Side-chain requirements for a nanobody against a Clostridium XRE family regulator

The site on this XRE family transcriptional regulator from Clostridium posed a problem of mixed chemistry. Hydrophobic side chains lay among lysines and acidic residues, where helices met loops, so a binder had to cover nonpolar surface without stranding the polar groups beside it. All structures and binding outcomes described here were computed from models of the complex, and none was measured.

Target: MNNKIREFIKDKGLKASDVIKETGLSKSYFYDVMNCNSIPSLTNARKISSTIGVTLDELFPNKKKGE

Starting nanobody: QVQLQESGGGLVQAGGSLRLSCAASERTDSIKAMGWFRQGPGKEREFAAAIWLSDGSTYYADSVKGRFTISRDNDKNTVYLQMNSLKPDDTAVYYCAATEIAIRSLYNRAKYYAYWGQGTQVTVSS

The predicted pose of the binder on its target:
Amino acid sequence: MNNKIREFIKDKGLKASDVIKETGLSKSYFYDVMNCNSIPSLTNARKISSTIGVTLDELFPNKKKGE
Amino acid sequence: QVQLQESGGGLVQAGGSLRLSCAASERTDSIKAMGWFRQGPGKEREFAAAIWLSDGSTYYADSVKGRFTISRDNDKNTVYLQMNSLKPDDTAVYYCAATEIAIRSLYNRAKYYAYWGQGTQVTVSS
Repeated sequence: MNNKIREFIKDKGLKASDVIKETGLSKSYFYDVMNCNSIPSLTNARKISSTIGVTLDELFPNKKKGE
Repeated sequence: QVQLQESGGGLVQAGGSLRLSCAASERTDSIKAMGWFRQGPGKEREFAAAIWLSDGSTYYADSVKGRFTISRDNDKNTVYLQMNSLKPDDTAVYYCAATEIAIRSLYNRAKYYAYWGQGTQVTVSS
């Protein structure tokens, strides 16, 4: 499952450590999600999107360019 | 896009009071915090006050604590800055700002606020 977590963190000038701390997720789980090694629950996906200040659809886009 | 409009600035004598208002257009559901920054003549922009919209928590710069009170209208997309015991050093353009980022430790960092008003001048004469 693709996501834009890394891109949004970079584009907004955030630190992953601050995002992790605010979400309350473990560091290893957060990186697994960001690196597409884990699919987050809806609850955890919402924590990440809310913290970064983007919609869930922006963070986990459904349809993609080029399919 | 959120649009912010400040009002309530003006000229006041030292020791006086002013109340600033900041109205947000629509989309306040995505806004996590609103605040006020100010820029005095020849100075860098500095944080004054912020309010977290989820729980109403407030934060203040040391230079304004006890004199300024930030508040919000629960029924409207509006925040207020009540400024009491004003000093000539409070002379500045006051900017309303808003952020969609929910990282509380960044409340005083201007670069994490994505939306800004045009500013309102507050002048405190001696």

Residues were numbered sequentially along each chain, without an antibody numbering scheme. The starting nanobody engaged the target through CDR3. Its Glu100 lay against target Gly53, Ile101 against Lys12 and Leu14, and Ile103 against Leu14, Asp18, Val19, Glu22 and Thr51. Binder Ala102 and Tyr112 hydrogen-bonded to the backbone of target Thr51 and Gly13, respectively. Each variant was made from, and compared with, the best design up to that point, called the reference. All substitutions were in the binder.

(1) The variant combining Ile101Leu and Ala102Ser in CDR3 was predicted to bind much more weakly. The original pair had packed on target Lys12 and Leu14 and bonded to the Thr51 backbone, whereas the variant could not be placed reliably. Leucine moves the side-chain branch and serine adds a hydroxyl, but their effects could not be separated.

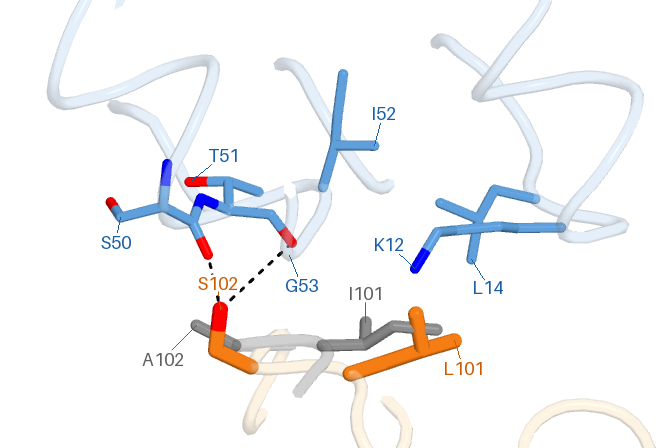
Ile101Leu and Ala102Ser near target Lys12, Leu14 and Thr51, with old side chains in gray, new ones in orange and target residues in blue. In every panel, a dashed line is a polar contact in that particular model; the description keeps to bonds found in a majority of the models.

(2) With Tyr112Val in CDR3, the nanobody was predicted to bind more tightly, and this variant became the reference. Tyrosine had bonded to the target Gly13 backbone and rested on Leu14, which valine only grazed. However, binder Lys111 now bonded to the Gly13 backbone, and binder Arg104 gained a backbone hydrogen bond with target Glu22. The smaller side chain may have let the loop settle differently.

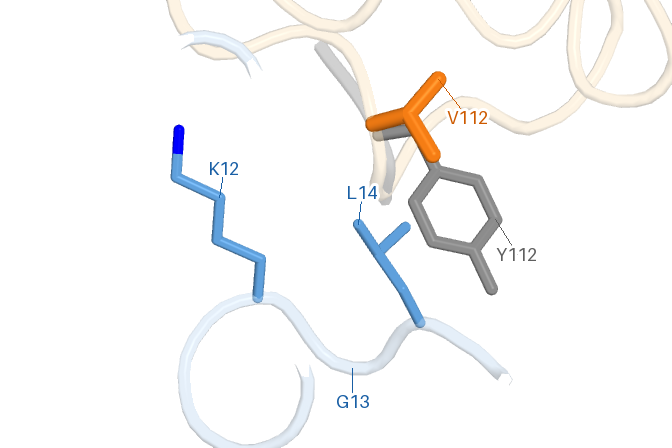
Tyr112Val beside target Lys12, Gly13 and Leu14.

(3) Arg104Gln in CDR3 was predicted to weaken binding. The backbone hydrogen bond with target Glu22 gave way to a marginal contact, and binder Lys111 lost its bond to Gly13. Glutamine retains the same backbone groups, so arginine's length or positive charge may have helped hold the loop near the acidic residue.

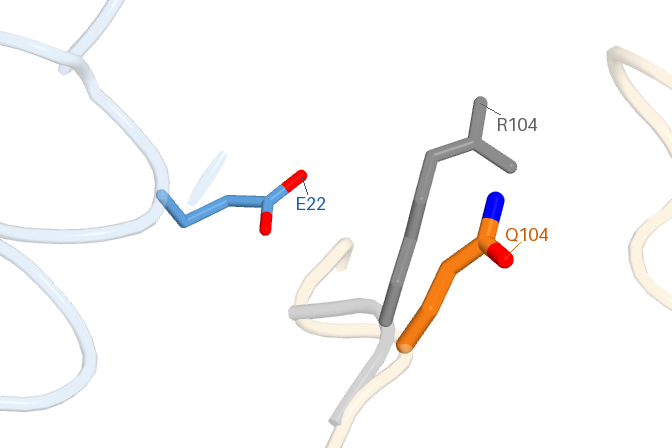
Arg104Gln and target Glu22.

(4) Much weaker binding was predicted for Ile101Thr. Isoleucine had covered target Leu14 and part of Lys12, and with threonine no dependable complex emerged. Threonine keeps the branch near the backbone but is shorter and carries a hydroxyl, probably a poor exchange against a nonpolar patch.

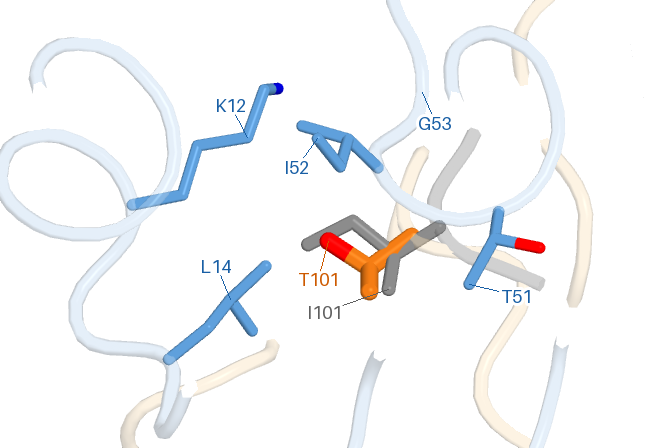
Ile101Thr among target Lys12, Leu14, Thr51, Ile52 and Gly53.

(5) Together, Lys111Arg and Val112Tyr in CDR3 were predicted to bind more weakly. The restored tyrosine bonded to the target Gly13 backbone and packed on Gly13 and Leu14, while arginine lacked lysine's bond to Gly13 and only brushed that loop. Binder Ile101 also lost contact with target Lys12. The result agreed with variant 2, although arginine's share of the loss was unknown.

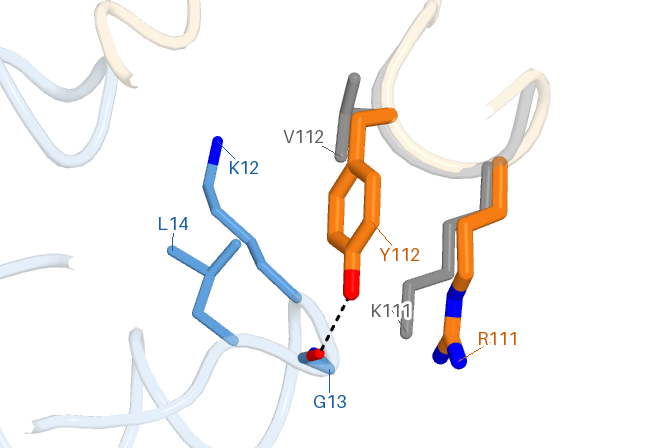
Lys111Arg and Val112Tyr beside target Lys12, Gly13 and Leu14.

(6) The Glu100Met variant was predicted to bind more weakly. Glutamate, in CDR3, had packed on target Gly53, whereas methionine made only glancing contact with Ser50, Ile52 and Gly53. This loop position apparently offered little for a hydrophobic chain to grip, and the lost negative charge may also have mattered.

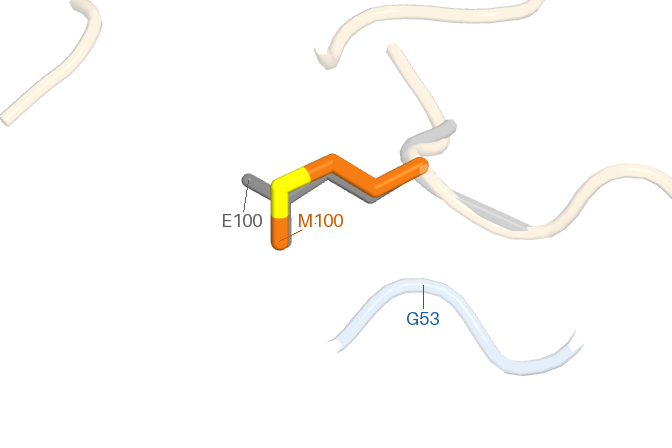
Glu100Met and target Gly53.

(7) Ile103Tyr in CDR3 brought a large predicted loss of binding. Isoleucine had fitted among target Leu14, Asp18, Val19, Glu22 and Thr51, but the variant's position on the target was uncertain. A rigid aromatic ring was probably the wrong size and shape for that space.

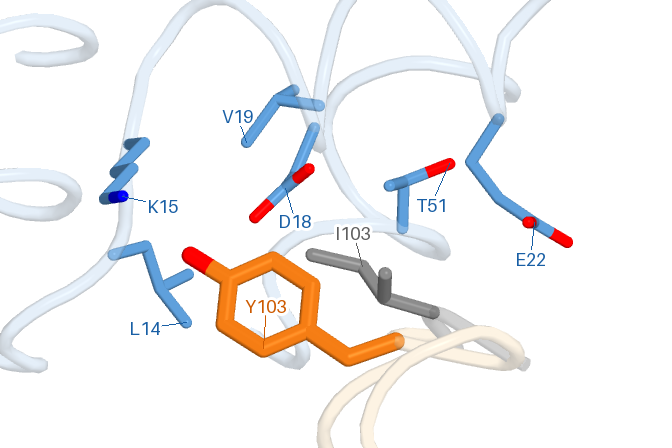
Ile103Tyr, laid onto the earlier design's pose, among target Leu14, Asp18, Val19, Glu22 and Thr51.

(8) Pairing Lys32Leu in CDR1 with Ile101Lys gave a variant predicted to bind far more weakly. Binder Lys32 had rested on target Ser50 and Ile101 on Lys12 and Leu14, and no trustworthy arrangement replaced these contacts. A positive charge beside target Lys12 was a plausible liability, but neither substitution was tested alone.

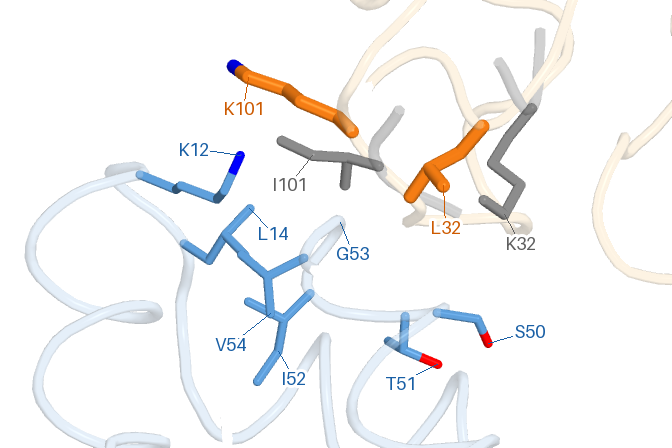
Lys32Leu and Ile101Lys near target Lys12, Leu14 and Ser50.

(9) Glu100Asn was predicted to bind much more weakly. Asparagine kept the packing on target Gly53 and added a hydrogen bond to its backbone, so the contacts did not explain the loss. Like methionine, it removed a negative charge, which might have complemented nearby target Lys12.

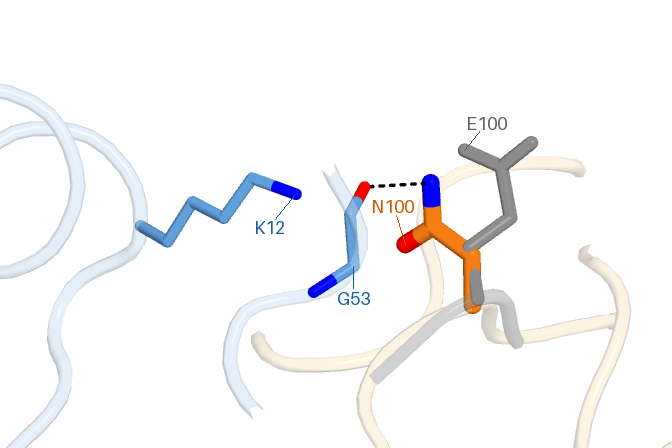
Glu100Asn near target Lys12 and Gly53.

(10) For Ala102Gly, the prediction was much tighter binding, and the variant became the reference. Glycine gave up alanine's packing on target Thr51 but preserved the hydrogen bond between the two backbones, and binder Arg104 gained packing on target Glu22. Removing the methyl group may have relieved crowding or allowed a more suitable backbone conformation.

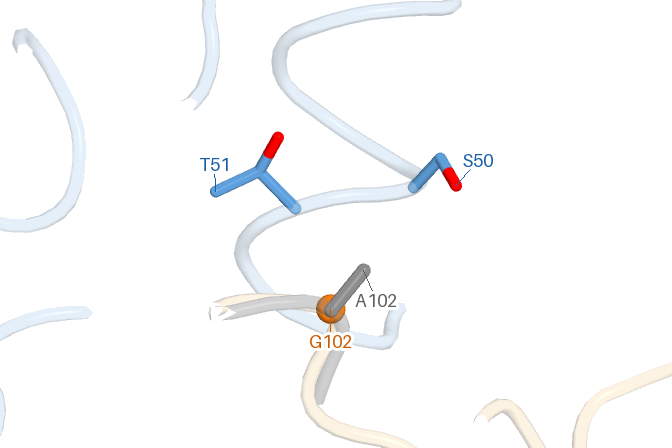
Ala102Gly beside target Ser50 and Thr51.

(11) Ile101Thr, now on the Gly102 background, was predicted to bind far more weakly. This time threonine packed on target Leu14, as isoleucine had. The contact alone was evidently insufficient, perhaps because the smaller, more polar side chain buried less hydrophobic surface.

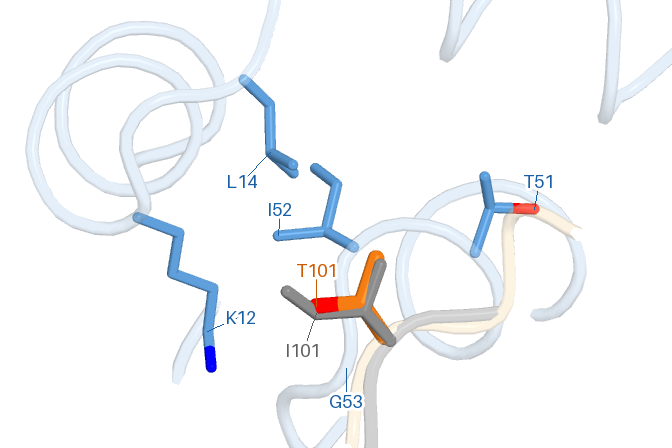
Ile101Thr with target Lys12, Leu14, Thr51, Ile52 and Gly53.

(12) Weaker binding was predicted for Val112Arg. Valine had no persistent target contact in this reference, whereas arginine bonded to the backbone of target Lys12 and Gly13 and packed on Leu14. As with tyrosine, reaching this loop brought no net benefit. The cost of ordering and desolvating a long polar side chain may have outweighed its bonds.

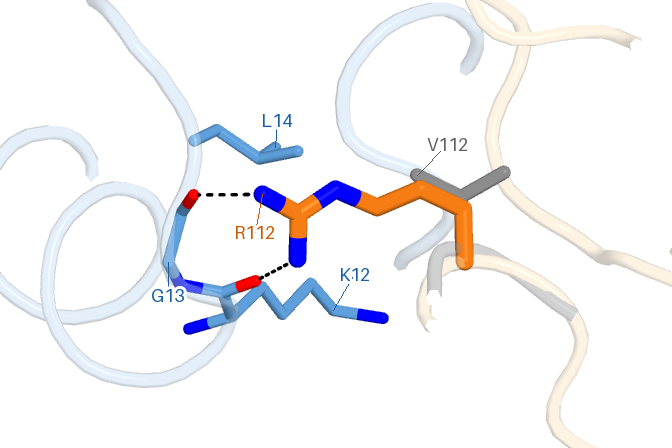
Val112Arg beside target Lys12, Gly13 and Leu14.

(13) The nanobody carrying Ile101Glu was predicted to bind much more weakly. Isoleucine's packing on target Leu14 gave way to a complex too uncertain to interpret. Although target Lys12 was close, any attraction to it probably could not pay for placing a carboxylate against leucine.

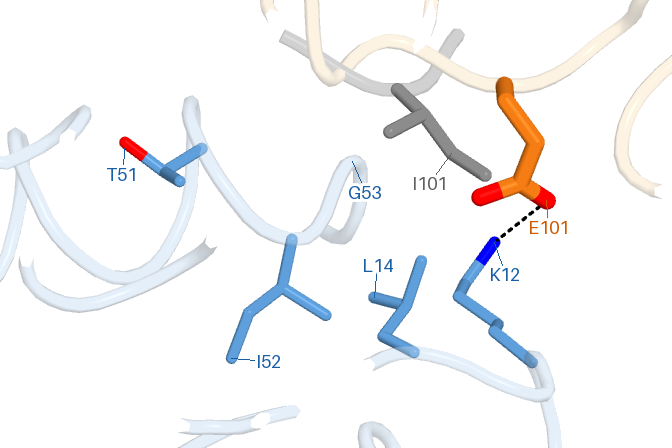
Ile101Glu among target Lys12, Leu14, Thr51, Ile52 and Gly53.

(14) Lys32Pro with Ile101Phe was predicted to weaken binding sharply. The original residues had contacted target Ser50 and Leu14, respectively, and the variant found no well-defined placement. Proline could have distorted CDR1, or phenylalanine could have been too bulky despite being hydrophobic; the pair did not distinguish these explanations.

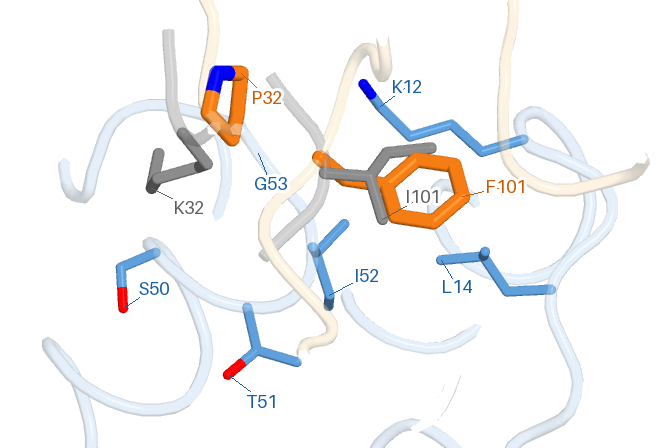
Lys32Pro and Ile101Phe near target Lys12, Leu14 and Ser50.

(15) Predicted binding fell steeply with Ile103Leu. Leucine retained the packing on target Leu14, Asp18, Val19 and Thr51 and also reached Glu22, while binder Gly102 gained a bond to the target Ser50 backbone. These contacts did not account for the loss. Taken with the tyrosine variant, the result suggested a need for isoleucine's particular shape, branched close to the backbone.

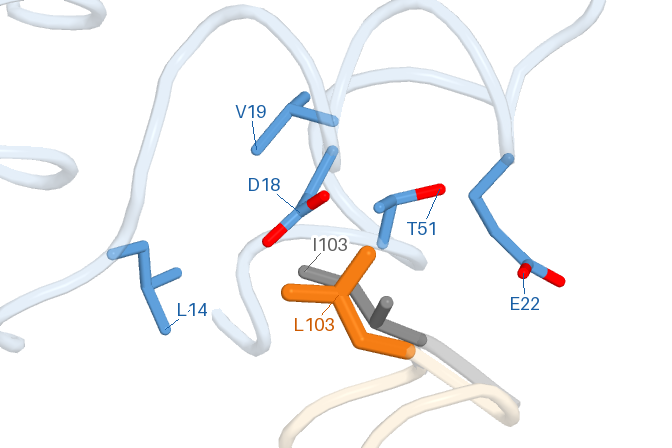
Ile103Leu among target Leu14, Asp18, Val19, Glu22 and Thr51.

(16) Ser57Asn in CDR2 and Leu106Tyr in CDR3 were together predicted to bind more tightly, and both entered the reference. Leucine had only skimmed target Leu14 and Asp18. Tyrosine packed on both and hydrogen-bonded to Asp18 and the Lys15 backbone, although binder Arg104 lost its packing on target Glu22. A ring bearing a hydroxyl plausibly suited this partly nonpolar, partly polar surface. Position 57 made no lasting contact with either side chain, which pointed to tyrosine as the likelier cause, but no variant isolated it.

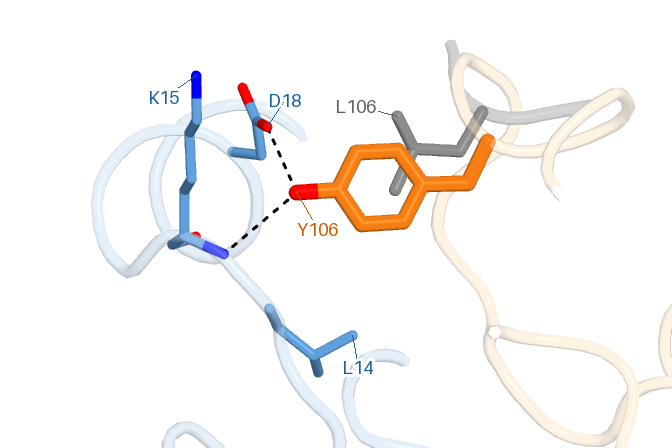
Leu106Tyr beside target Leu14, Lys15 and Asp18.

(17) Ala110Gly in CDR3 left predicted binding essentially unchanged and was not retained. Neither residue made a persistent target contact, so the methyl group seemed to matter little here.

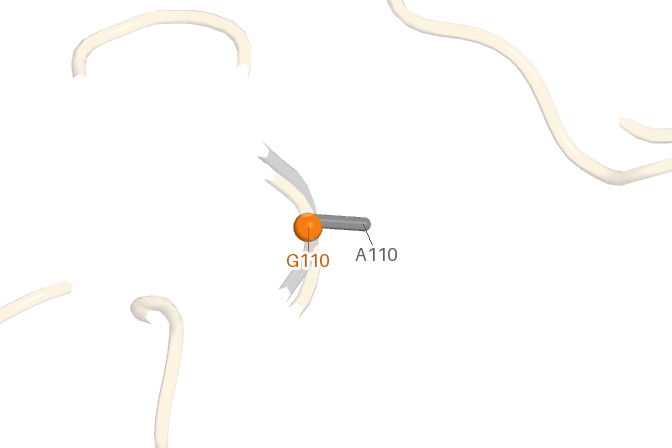
Ala110Gly, with no target residue close enough to be drawn.

The best design overall was variant 16, which carried Ser57Asn, Ala102Gly, Leu106Tyr and Tyr112Val. Its interface was modeled with confidence, and it was predicted to bind much more tightly than the starting nanobody.

Final nanobody: QVQLQESGGGLVQAGGSLRLSCAASERTDSIKAMGWFRQGPGKEREFAAAIWLSDGNTYYADSVKGRFTISRDNDKNTVYLQMNSLKPDDTAVYYCAATEIGIRSYYNRAKVYAYWGQGTQVTVSS

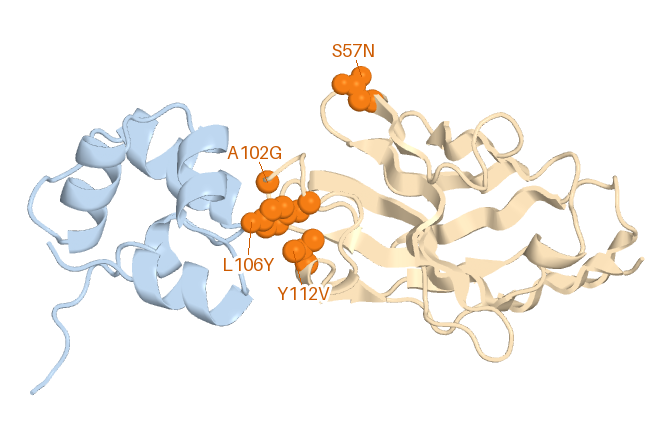
The whole final complex, with the target in pale blue, the binder in pale orange and side chains that differ from the start as orange spheres.

For this target, the predictions favored an interface carried by CDR3 positions 100 to 103 and 106. Its core was a pair of isoleucines, binder Ile101 on target Lys12 and Leu14, and binder Ile103 on target Leu14, Asp18, Val19 and Thr51. Between them, glycine was preferred at 102, bonded through its backbone to target Thr51. At the edges, the models favored glutamate at 100 beside target Gly53, arginine over glutamine at 104, and a small side chain such as valine at 112. Tyrosine at 106, with the caveat that it arrived alongside Asn57, provided both packing and hydrogen bonds around target Asp18. Binder Lys32 rested on target Ser50, but its importance was never tested alone.

The predictions argued against polar or charged residues at 101, leucine or tyrosine at 103, neutral replacements for Glu100, and long side chains at 112. Added hydrogen bonds were an unreliable guide, since several variants gained them and were still predicted to bind more weakly.